The binder, an antibody Fv, covers a mostly helical surface of a carrier domain-containing protein from Gammaproteobacteria. This surface mixes charged and hydrophobic side chains and takes in both ends of the target chain.

Target: MVNREIVMDYILSCLQDLVKNGVEIKPDSDLVNDLGLESIKVMDLLMMLEDRFDISIPINILLDVKTPAQLMETLLPWLENN

Starting binder: VH: QVQLVQSGAEVKKPGASVKVSCRASGYTFTDFRMHWVRQAPGQGLEWMGWSKPKDGATNYTQKFQGRVTLTTDTSINTAYMELSRLRPDDTAVYYCARELIPYDDSKSDAPWGQGTLVTVSS VL: QSVLTQPPSASGSPGQSVTISCTGTSNDTRGYIPFSWYQHHPGKAPKLMIYETSYRASGVPDRFSGSKSGNTASLTVSGLQAEDEADYYCNSQPPGRNQVFGGGTKLTVL

Backbone model:
Amino acid sequence: MVNREIVMDYILSCLQDLVKNGVEIKPDSDLVNDLGLESIKVMDLLMMLEDRFDISIPINILLDVKTPAQLMETLLPWLENN
Amino acid sequence: QVQLVQSGAEVKKPGASVKVSCRASGYTFTDFRMHWVRQAPGQGLEWMGWSKPKDGATNYTQKFQGRVTLTTDTSINTAYMELSRLRPDDTAVYYCARELIPYDDSKSDAPWGQGTLVTVSS
Amino acid sequence: QSVLTQPPSASGSPGQSVTISCTGTSNDTRGYIPFSWYQHHPGKAPKLMIYETSYRASGVPDRFSGSKSGNTASLTVSGLQAEDEADYYCNSQPPGRNQVFGGGTKLTVL
Repeated sequence: MVNREIVMDYILSCLQDLVKNGVEIKPDSDLVNDLGLESIKVMDLLMMLEDRFDISIPINILLDVKTPAQLMETLLPWLENN
Repeated sequence: QVQLVQSGAEVKKPGASVKVSCRASGYTFTDFRMHWVRQAPGQGLEWMGWSKPKDGATNYTQKFQGRVTLTTDTSINTAYMELSRLRPDDTAVYYCARELIPYDDSKSDAPWGQGTLVTVSS
Repeated sequence: QSVLTQPPSASGSPGQSVTISCTGTSNDTRGYIPFSWYQHHPGKAPKLMIYETSYRASGVPDRFSGSKSGNTASLTVSGLQAEDEADYYCNSQPPGRNQVFGGGTKLTVL
């Protein structure tokens, strides 16, 4: 069974490296509006996640993802099938 | 029970090659990479590389690139580590270790083989 | 040049707490790279104690805990017991699913 806490902790930890110091990062933070991530940083996040989880993530399944929580929920089927 | 059972101890002369086997049971062999790690006397653990049974991919540390070959035979659930052009400082215990998948509670154990002593001396 | 630096030795008396540090270069200790800790008794295979920086492996007592602050991962062994005397290795997984082991710390129980 996929451990959702581990997945969320990893996403938040990746974001801590990509976001400016001092910005609070929560599971419901908006990646663009609250965290200020530009598209190149979002691609960096995806590469970190693909490497860590050993998966290939089609960009199209991420079109509506705006928060770390939504990202985790979108990834769960891929992790469960991996 | 997940088990990794390695082949027995070997004594080799410098310049020879050695091939250590690691037979896996109790899990789906093609779902996990196999790592190889060695420990020379009085030294720490040293990662050598991994093989991926599903597609045959490998990755080696720079130190062992060109001397190590990691292979698998999925018909008998066995991983192999071959080290060529042996030197006396290759004397070590060699371990196979199955990849851990930390985000999956059913795959978060980290089984290791019992170790294979390889002694290289003239 | 990935290097994980551990003190070569640590010691404590029974019942005390001991913390073993593991410090890497910035590429090996970026905030998103988690650490593992292995216990190694001579003559046996290494045993996973901590994975994902702070999660205990199955069967590992609560007195083993892991954490990370900045570039340094830490293993803390509380309520020290004689059987805790072993070598302890930190391990990280940089990109490409490579493995890096620290040099090891020999823990002595006095």

All structures and binding changes here come from a computational model, not from measurement. The prefixes H: and L: mark the binder's heavy and light chains, each numbered sequentially, and target residues have no prefix. Each step mutates the parent, the best design so far.

## Step 1

H:R33 and L:E52 form salt bridges with D54 and R52, respectively, and L:Y55 hydrogen-bonds to D9. Do H:R33P, L:E52K and L:Y55F lower binding?

Result: Yes, predicted binding drops sharply, and no reliable pose emerges. Removing both bridges and putting lysine beside positive R52 probably spoils the charge match.

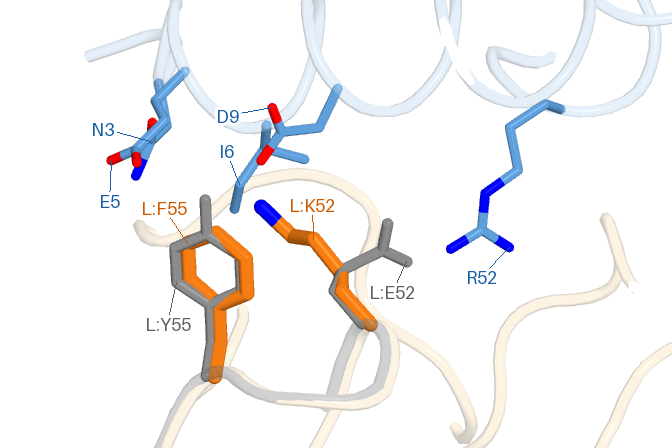
L:E52K and L:Y55F overlaid on the parent's pose near I6, D9 and R52, with old side chains gray, new ones orange and target residues blue. The close-ups each come from a single predicted structure, whose polar contacts are dashed; only those that persist from model to model count as bonds in the text.

## Step 2

H:D105 contacts M1 and N3, L:Y32 lies against Y10, S13, C14 and M48, and L:P34 touches R52. How does a variant with H:D105L, L:Y32H and L:P34K compare?

Result: It probably matches the parent, which stays. Histidine preserves the packing and lysine pairs with D9, but L:Y55 loses its D9 bond, so gains and losses may cancel.

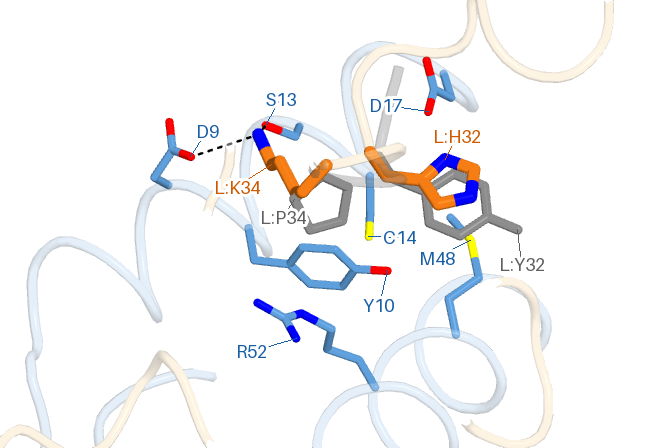
L:Y32H and L:P34K beside D9, Y10, D17 and R52.

## Step 3

H:Y103 rests on F53 and L79 and bonds to N3 and N82, while L:Y32 covers the patch around C14. Do H:Y103T and L:Y32M change the binder's hold?

Result: Yes, the modelled hold is far weaker. Threonine misses L79 and N82, though methionine keeps most of its patch. Losing two aromatic rings probably worsens the fit.

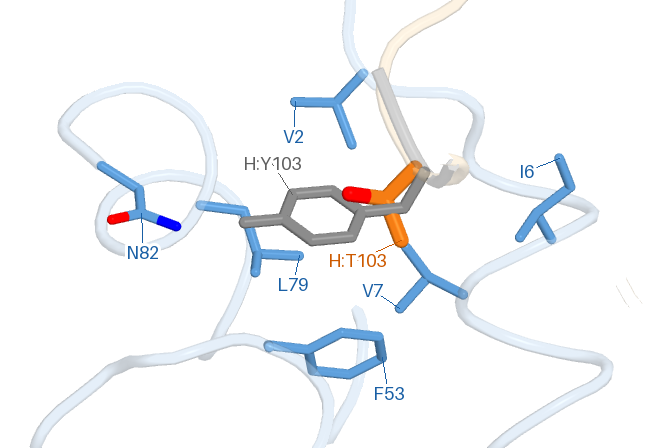
H:Y103T among V7, F53, L79 and N82.

## Step 4

H:Y103 sits against F53 and L79, H:S106 grazes M1, and L:E52 pairs with R52. Does binding fall with H:Y103N, H:S106T and L:E52D?

Result: Yes, computed binding falls steeply, leaving the pose uncertain. Asparagine offers less packing surface, and aspartate may be too short for R52.

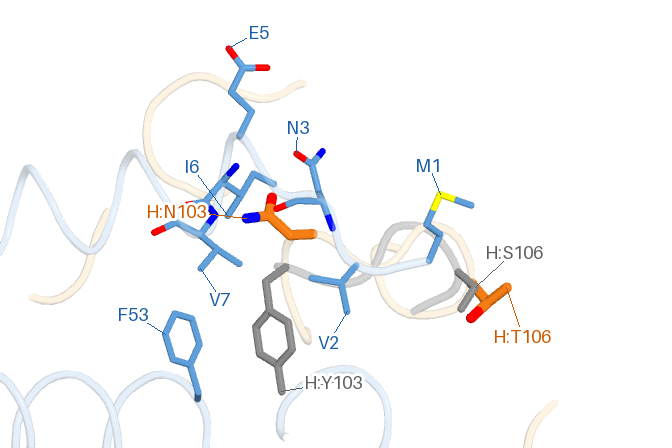
H:Y103N and H:S106T overlaid on the parent's pose near M1, N3 and F53.

## Step 5

H:D104 hydrogen-bonds to the backbone of M1, and L:R97 to that of D51 and R52. How do H:D104E and L:R97N fare?

Result: The variant probably falls far short of the parent. Its placement is unresolved, but asparagine may not span the gap that arginine does.

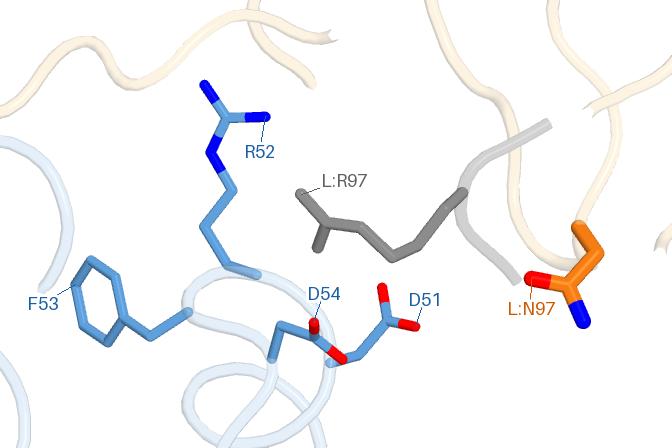
L:R97N overlaid on the parent's pose near D51, R52 and D54.

## Step 6

H:D104 bonds to M1, and the L:G31 backbone to S13. With H:D104I and L:G31P, does the binder hold differently?

Result: Yes, it is predicted to hold better and becomes the parent. Isoleucine meets V2, proline lies against Q16 and D17, and H:K52 gains a salt bridge to D54. Proline may also steady its loop, though neither mutation is tested alone.

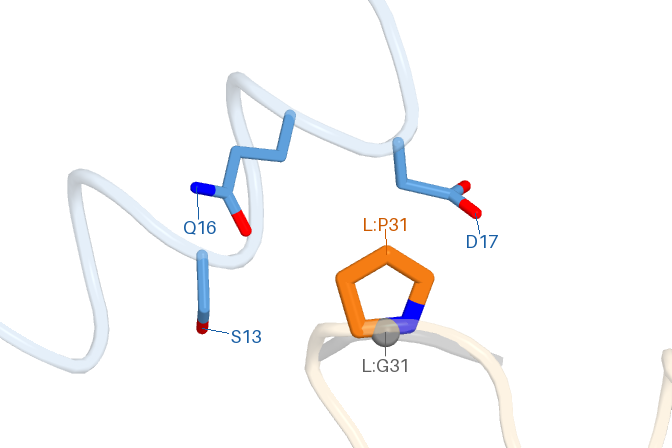
L:G31P beside S13, Q16 and D17.

## Step 7

L:P31 touches Q16 and D17, L:E52 contacts I6 and R52, and L:P95 brushes D51. Do L:P31V, L:E52S and L:P95E reduce binding?

Result: Yes, predicted binding plunges, with no dependable pose. Serine cannot form the R52 salt bridge, and the new glutamate may repel D51.

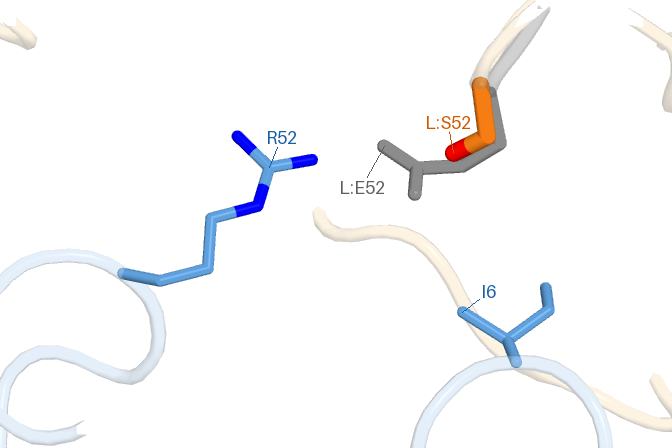
L:E52S overlaid on the parent's pose near I6 and R52.

## Step 8

L:P31 rests on Q16 and D17, framework residue L:Y51 skims I6, and the L:G96 backbone bonds to D51. How do L:P31I, L:Y51D and L:G96P compare with the parent?

Result: They probably do far worse. All three positions make little or no contact, and the bridges from L:R30 to D17 and H:K52 to D54 disappear. Proline lacks a backbone NH, which may explain the lost D51 bond.

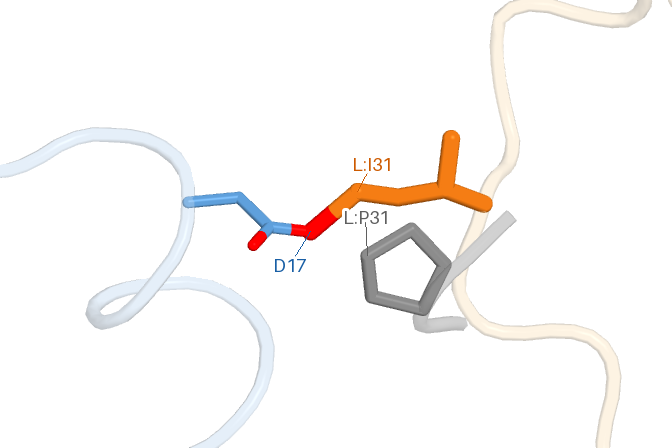
L:P31I near D17, with the parent overlaid on the new pose.

## Step 9

H:Y103 contacts N3, F53 and L79, H:D105 bonds to M1, and L:P31 meets Q16 and D17. Do H:Y103R, H:D105S and L:P31Y alter the grip?

Result: Yes, the modelled grip weakens. Both heavy-chain positions keep their contacts, but L:Y31 takes over M48 from L:Y32, and L:R30 loses its D17 bridge. That rearrangement may be the cost.

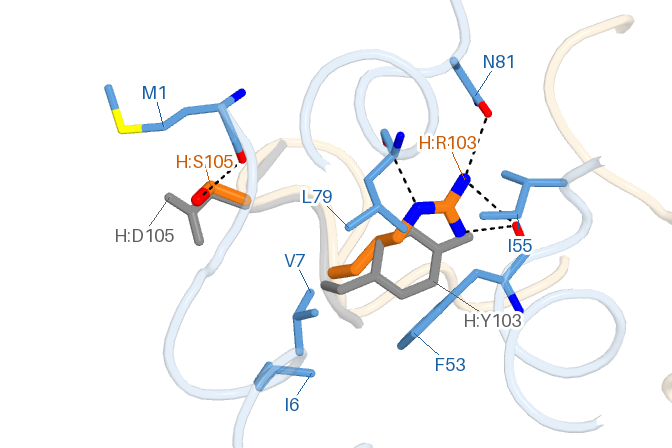
H:Y103R and H:D105S near M1, F53 and L79.

## Step 10

H:D105 and L:G96 bond through their backbones to M1 and D51, respectively, while L:Y55 contacts E5, I6 and D9. Does binding drop with H:D105L, L:Y55S and L:G96M?

Result: Yes, it is expected to drop. Both backbone bonds survive, but serine makes no lasting contact, so the missing tyrosine is a likely cause.

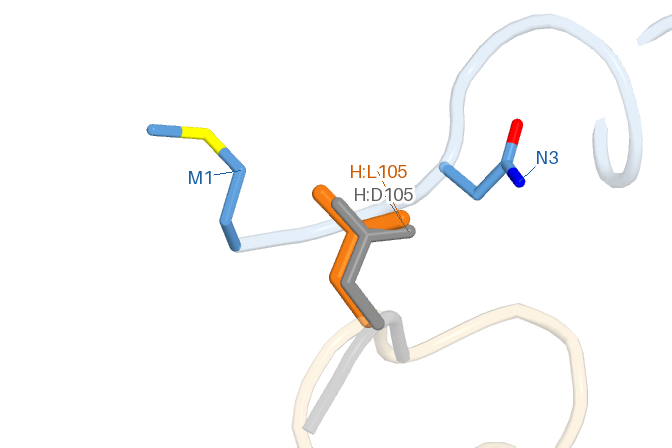
H:D105L beside M1 and N3.

## Step 11

H:L100 has no stable target contact, and L:P95 only grazes D51. How do H:L100Y and L:P95R perform?

Result: The variant probably trails the parent by a wide margin. Neither new residue adds a contact, while L:R30 loses its D17 bridge and L:R97 its D51 bond. The local contacts do not explain these losses.

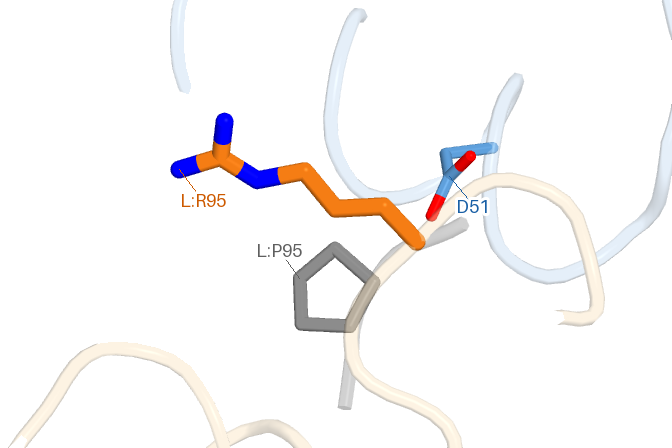
L:P95R near D51.

## Step 12

H:L100 and L:S54 make no lasting contact, and the L:G96 backbone bonds to D51. Do H:L100Y, L:S54K and L:G96N change the hold?

Result: Yes, the computed hold improves, and all three carry forward. Lysine forms a salt bridge with D9, asparagine keeps the backbone bond, and tyrosine stays unengaged. The added charge pair is a plausible contributor, though not isolated.

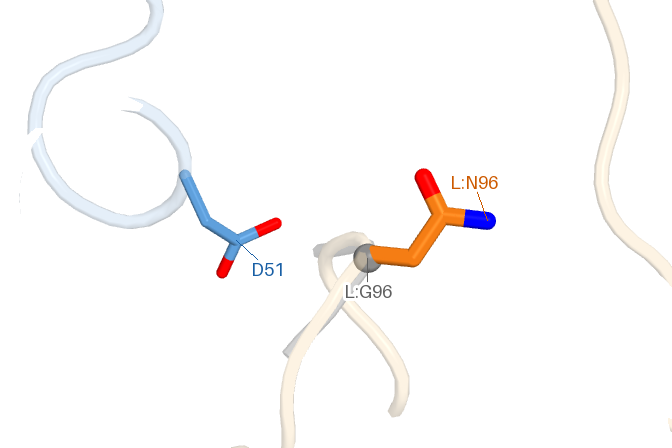
L:G96N beside D51.

## Step 13

L:R30 lies against D17 in a salt bridge, and L:Q93 hydrogen-bonds to R52. Do L:R30K and L:Q93W weaken binding?

Result: Yes, predicted binding declines. Lysine keeps the bridge without the packing, and tryptophan loses R52. Charge alone may not replace arginine, and a bulky ring may fit poorly in glutamine's place.

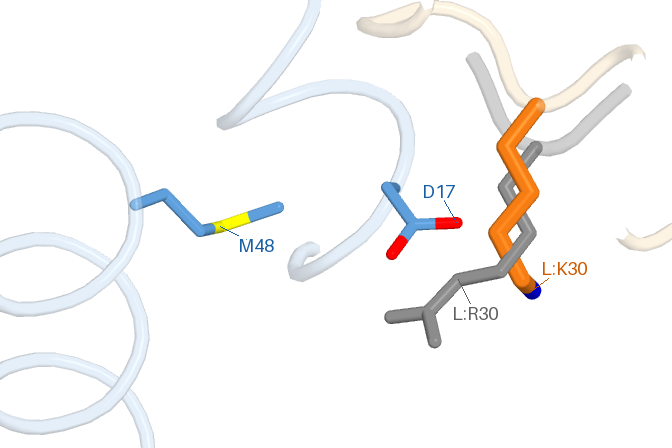
L:R30K near D17 and M48.

## Step 14

H:I104 touches V2, H:K107 has no steady partner, and L:P95 brushes D51. How do H:I104D, H:K107N and L:P95R compare with the parent?

Result: The variant probably outperforms it and becomes the parent. The restored aspartate bonds to and packs against M1, while the other two add no contact. H:Y100 and H:P102 now engage R52, which may help. Both step 11 mutations are now present, so their effect apparently depends on context.

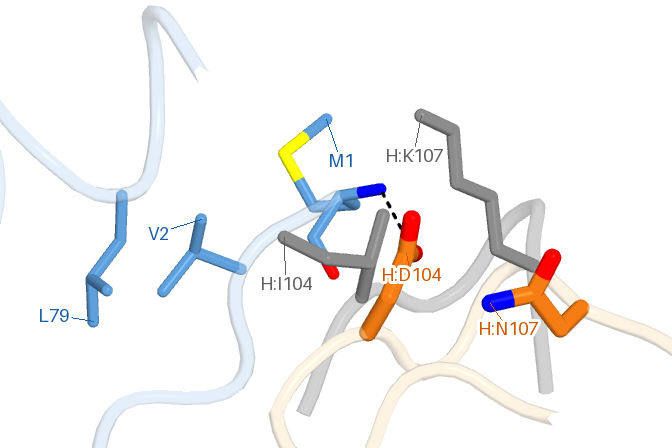
H:I104D and H:K107N near M1, V2 and L79.

## Step 15

H:Y103 contacts V2, N3, F53, L79 and N82, H:S106 bonds to M1, and L:Y51 rests on I6. Do H:Y103L, H:S106V and L:Y51M affect the grip?

Result: Yes, the predicted grip loosens. Leucine keeps only F53 and L79, valine loses M1, and methionine scarcely reaches I6. Hydrophobic packing alone probably cannot replace the lost hydrogen bonds.

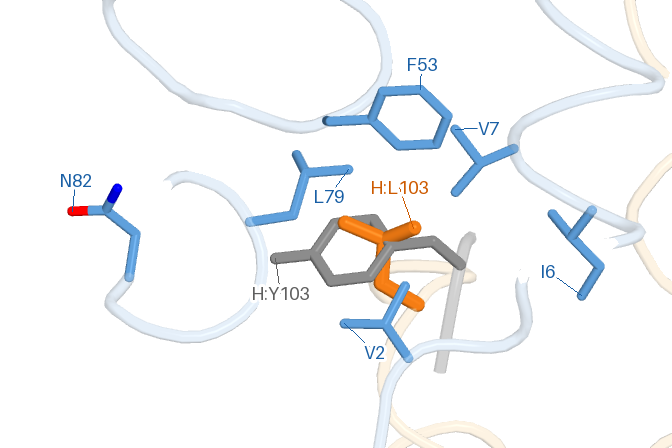
H:Y103L among V2, F53, L79 and N82.

## Step 16

H:D105 contacts M1 and N3, while L:Y55 covers E5 and I6 and bonds to D9. Does binding go down with H:D105F and L:Y55I?

Result: Yes, modelled binding falls greatly. Phenylalanine adds packing, but isoleucine retains only I6, and H:Y100 loses its R52 bond. These losses probably outweigh the gain.

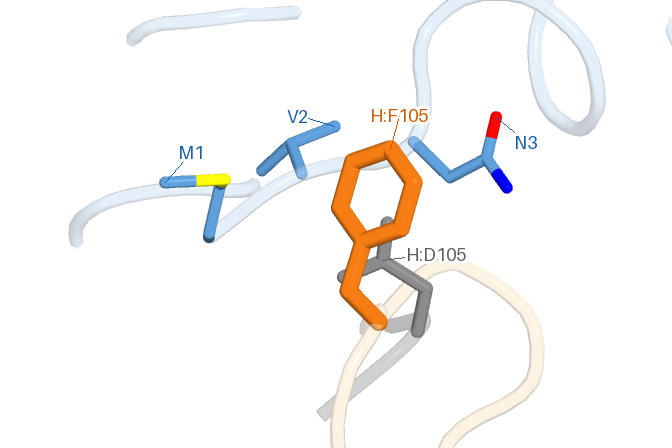
H:D105F beside M1, V2 and N3.

## Step 17

H:Y100 hydrogen-bonds to R52, and L:Y32 contacts Y10, C14, D17 and M48. How do H:Y100F and L:Y32F, each removing a hydroxyl, fare?

Result: The variant probably performs far below the parent. L:F32 still packs but loses its backbone bond to Y10, and neither H:F100 nor L:Q93 bonds to R52. A weakened polar network around R52 may be responsible.

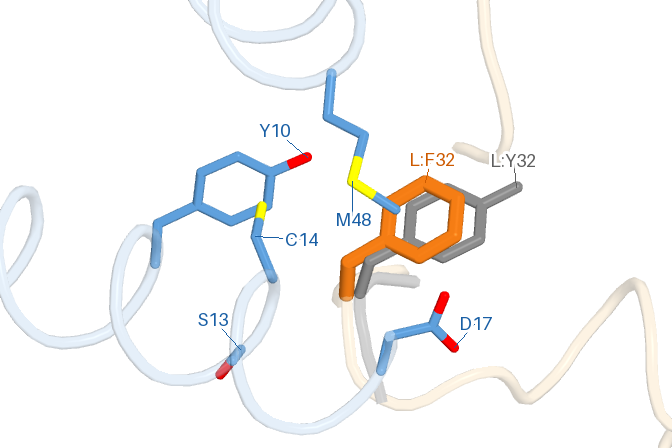
L:Y32F among Y10, C14, D17 and M48.

## What the predictions favor

The best design comes from step 14 and is predicted to bind far better than the start. It carries H:L100Y, H:K107N, L:G31P, L:S54K, L:P95R and L:G96N.

Final binder: VH: QVQLVQSGAEVKKPGASVKVSCRASGYTFTDFRMHWVRQAPGQGLEWMGWSKPKDGATNYTQKFQGRVTLTTDTSINTAYMELSRLRPDDTAVYYCAREYIPYDDSNSDAPWGQGTLVTVSS VL: QSVLTQPPSASGSPGQSVTISCTGTSNDTRPYIPFSWYQHHPGKAPKLMIYETKYRASGVPDRFSGSKSGNTASLTVSGLQAEDEADYYCNSQPRNRNQVFGGGTKLTVL

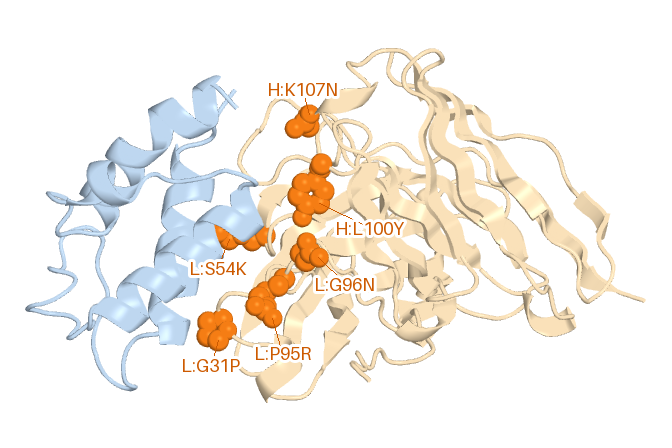
The final complex, with the target pale blue, the binder pale orange and side chains that differ from the start as orange spheres.

Because mutations always come in groups, preferences at single positions are inferences. The predictions favor positive side chains facing the target's aspartates: H:R33 and H:K52 at D54, L:R30 at D17, and L:K54 at D9. Around R52, they favor the negative charge of L:E52 and hydrogen bonds from H:Y100 and L:Q93.

They also favor rings that both pack and offer a polar group: H:Y103 against F53 and L79, L:Y55 across I6 and D9, and L:Y32 over C14 and M48, where histidine is tolerated in one combination. Compact L:P31 suits Q16 and D17, while H:Y103 through H:S106 supply hydrogen bonds to the target's N-terminal backbone.

The changes to avoid are shortening or reversing the charge of L:E52, trading interface tyrosines for smaller or purely hydrophobic residues, and putting bulky side chains in place of L:P31.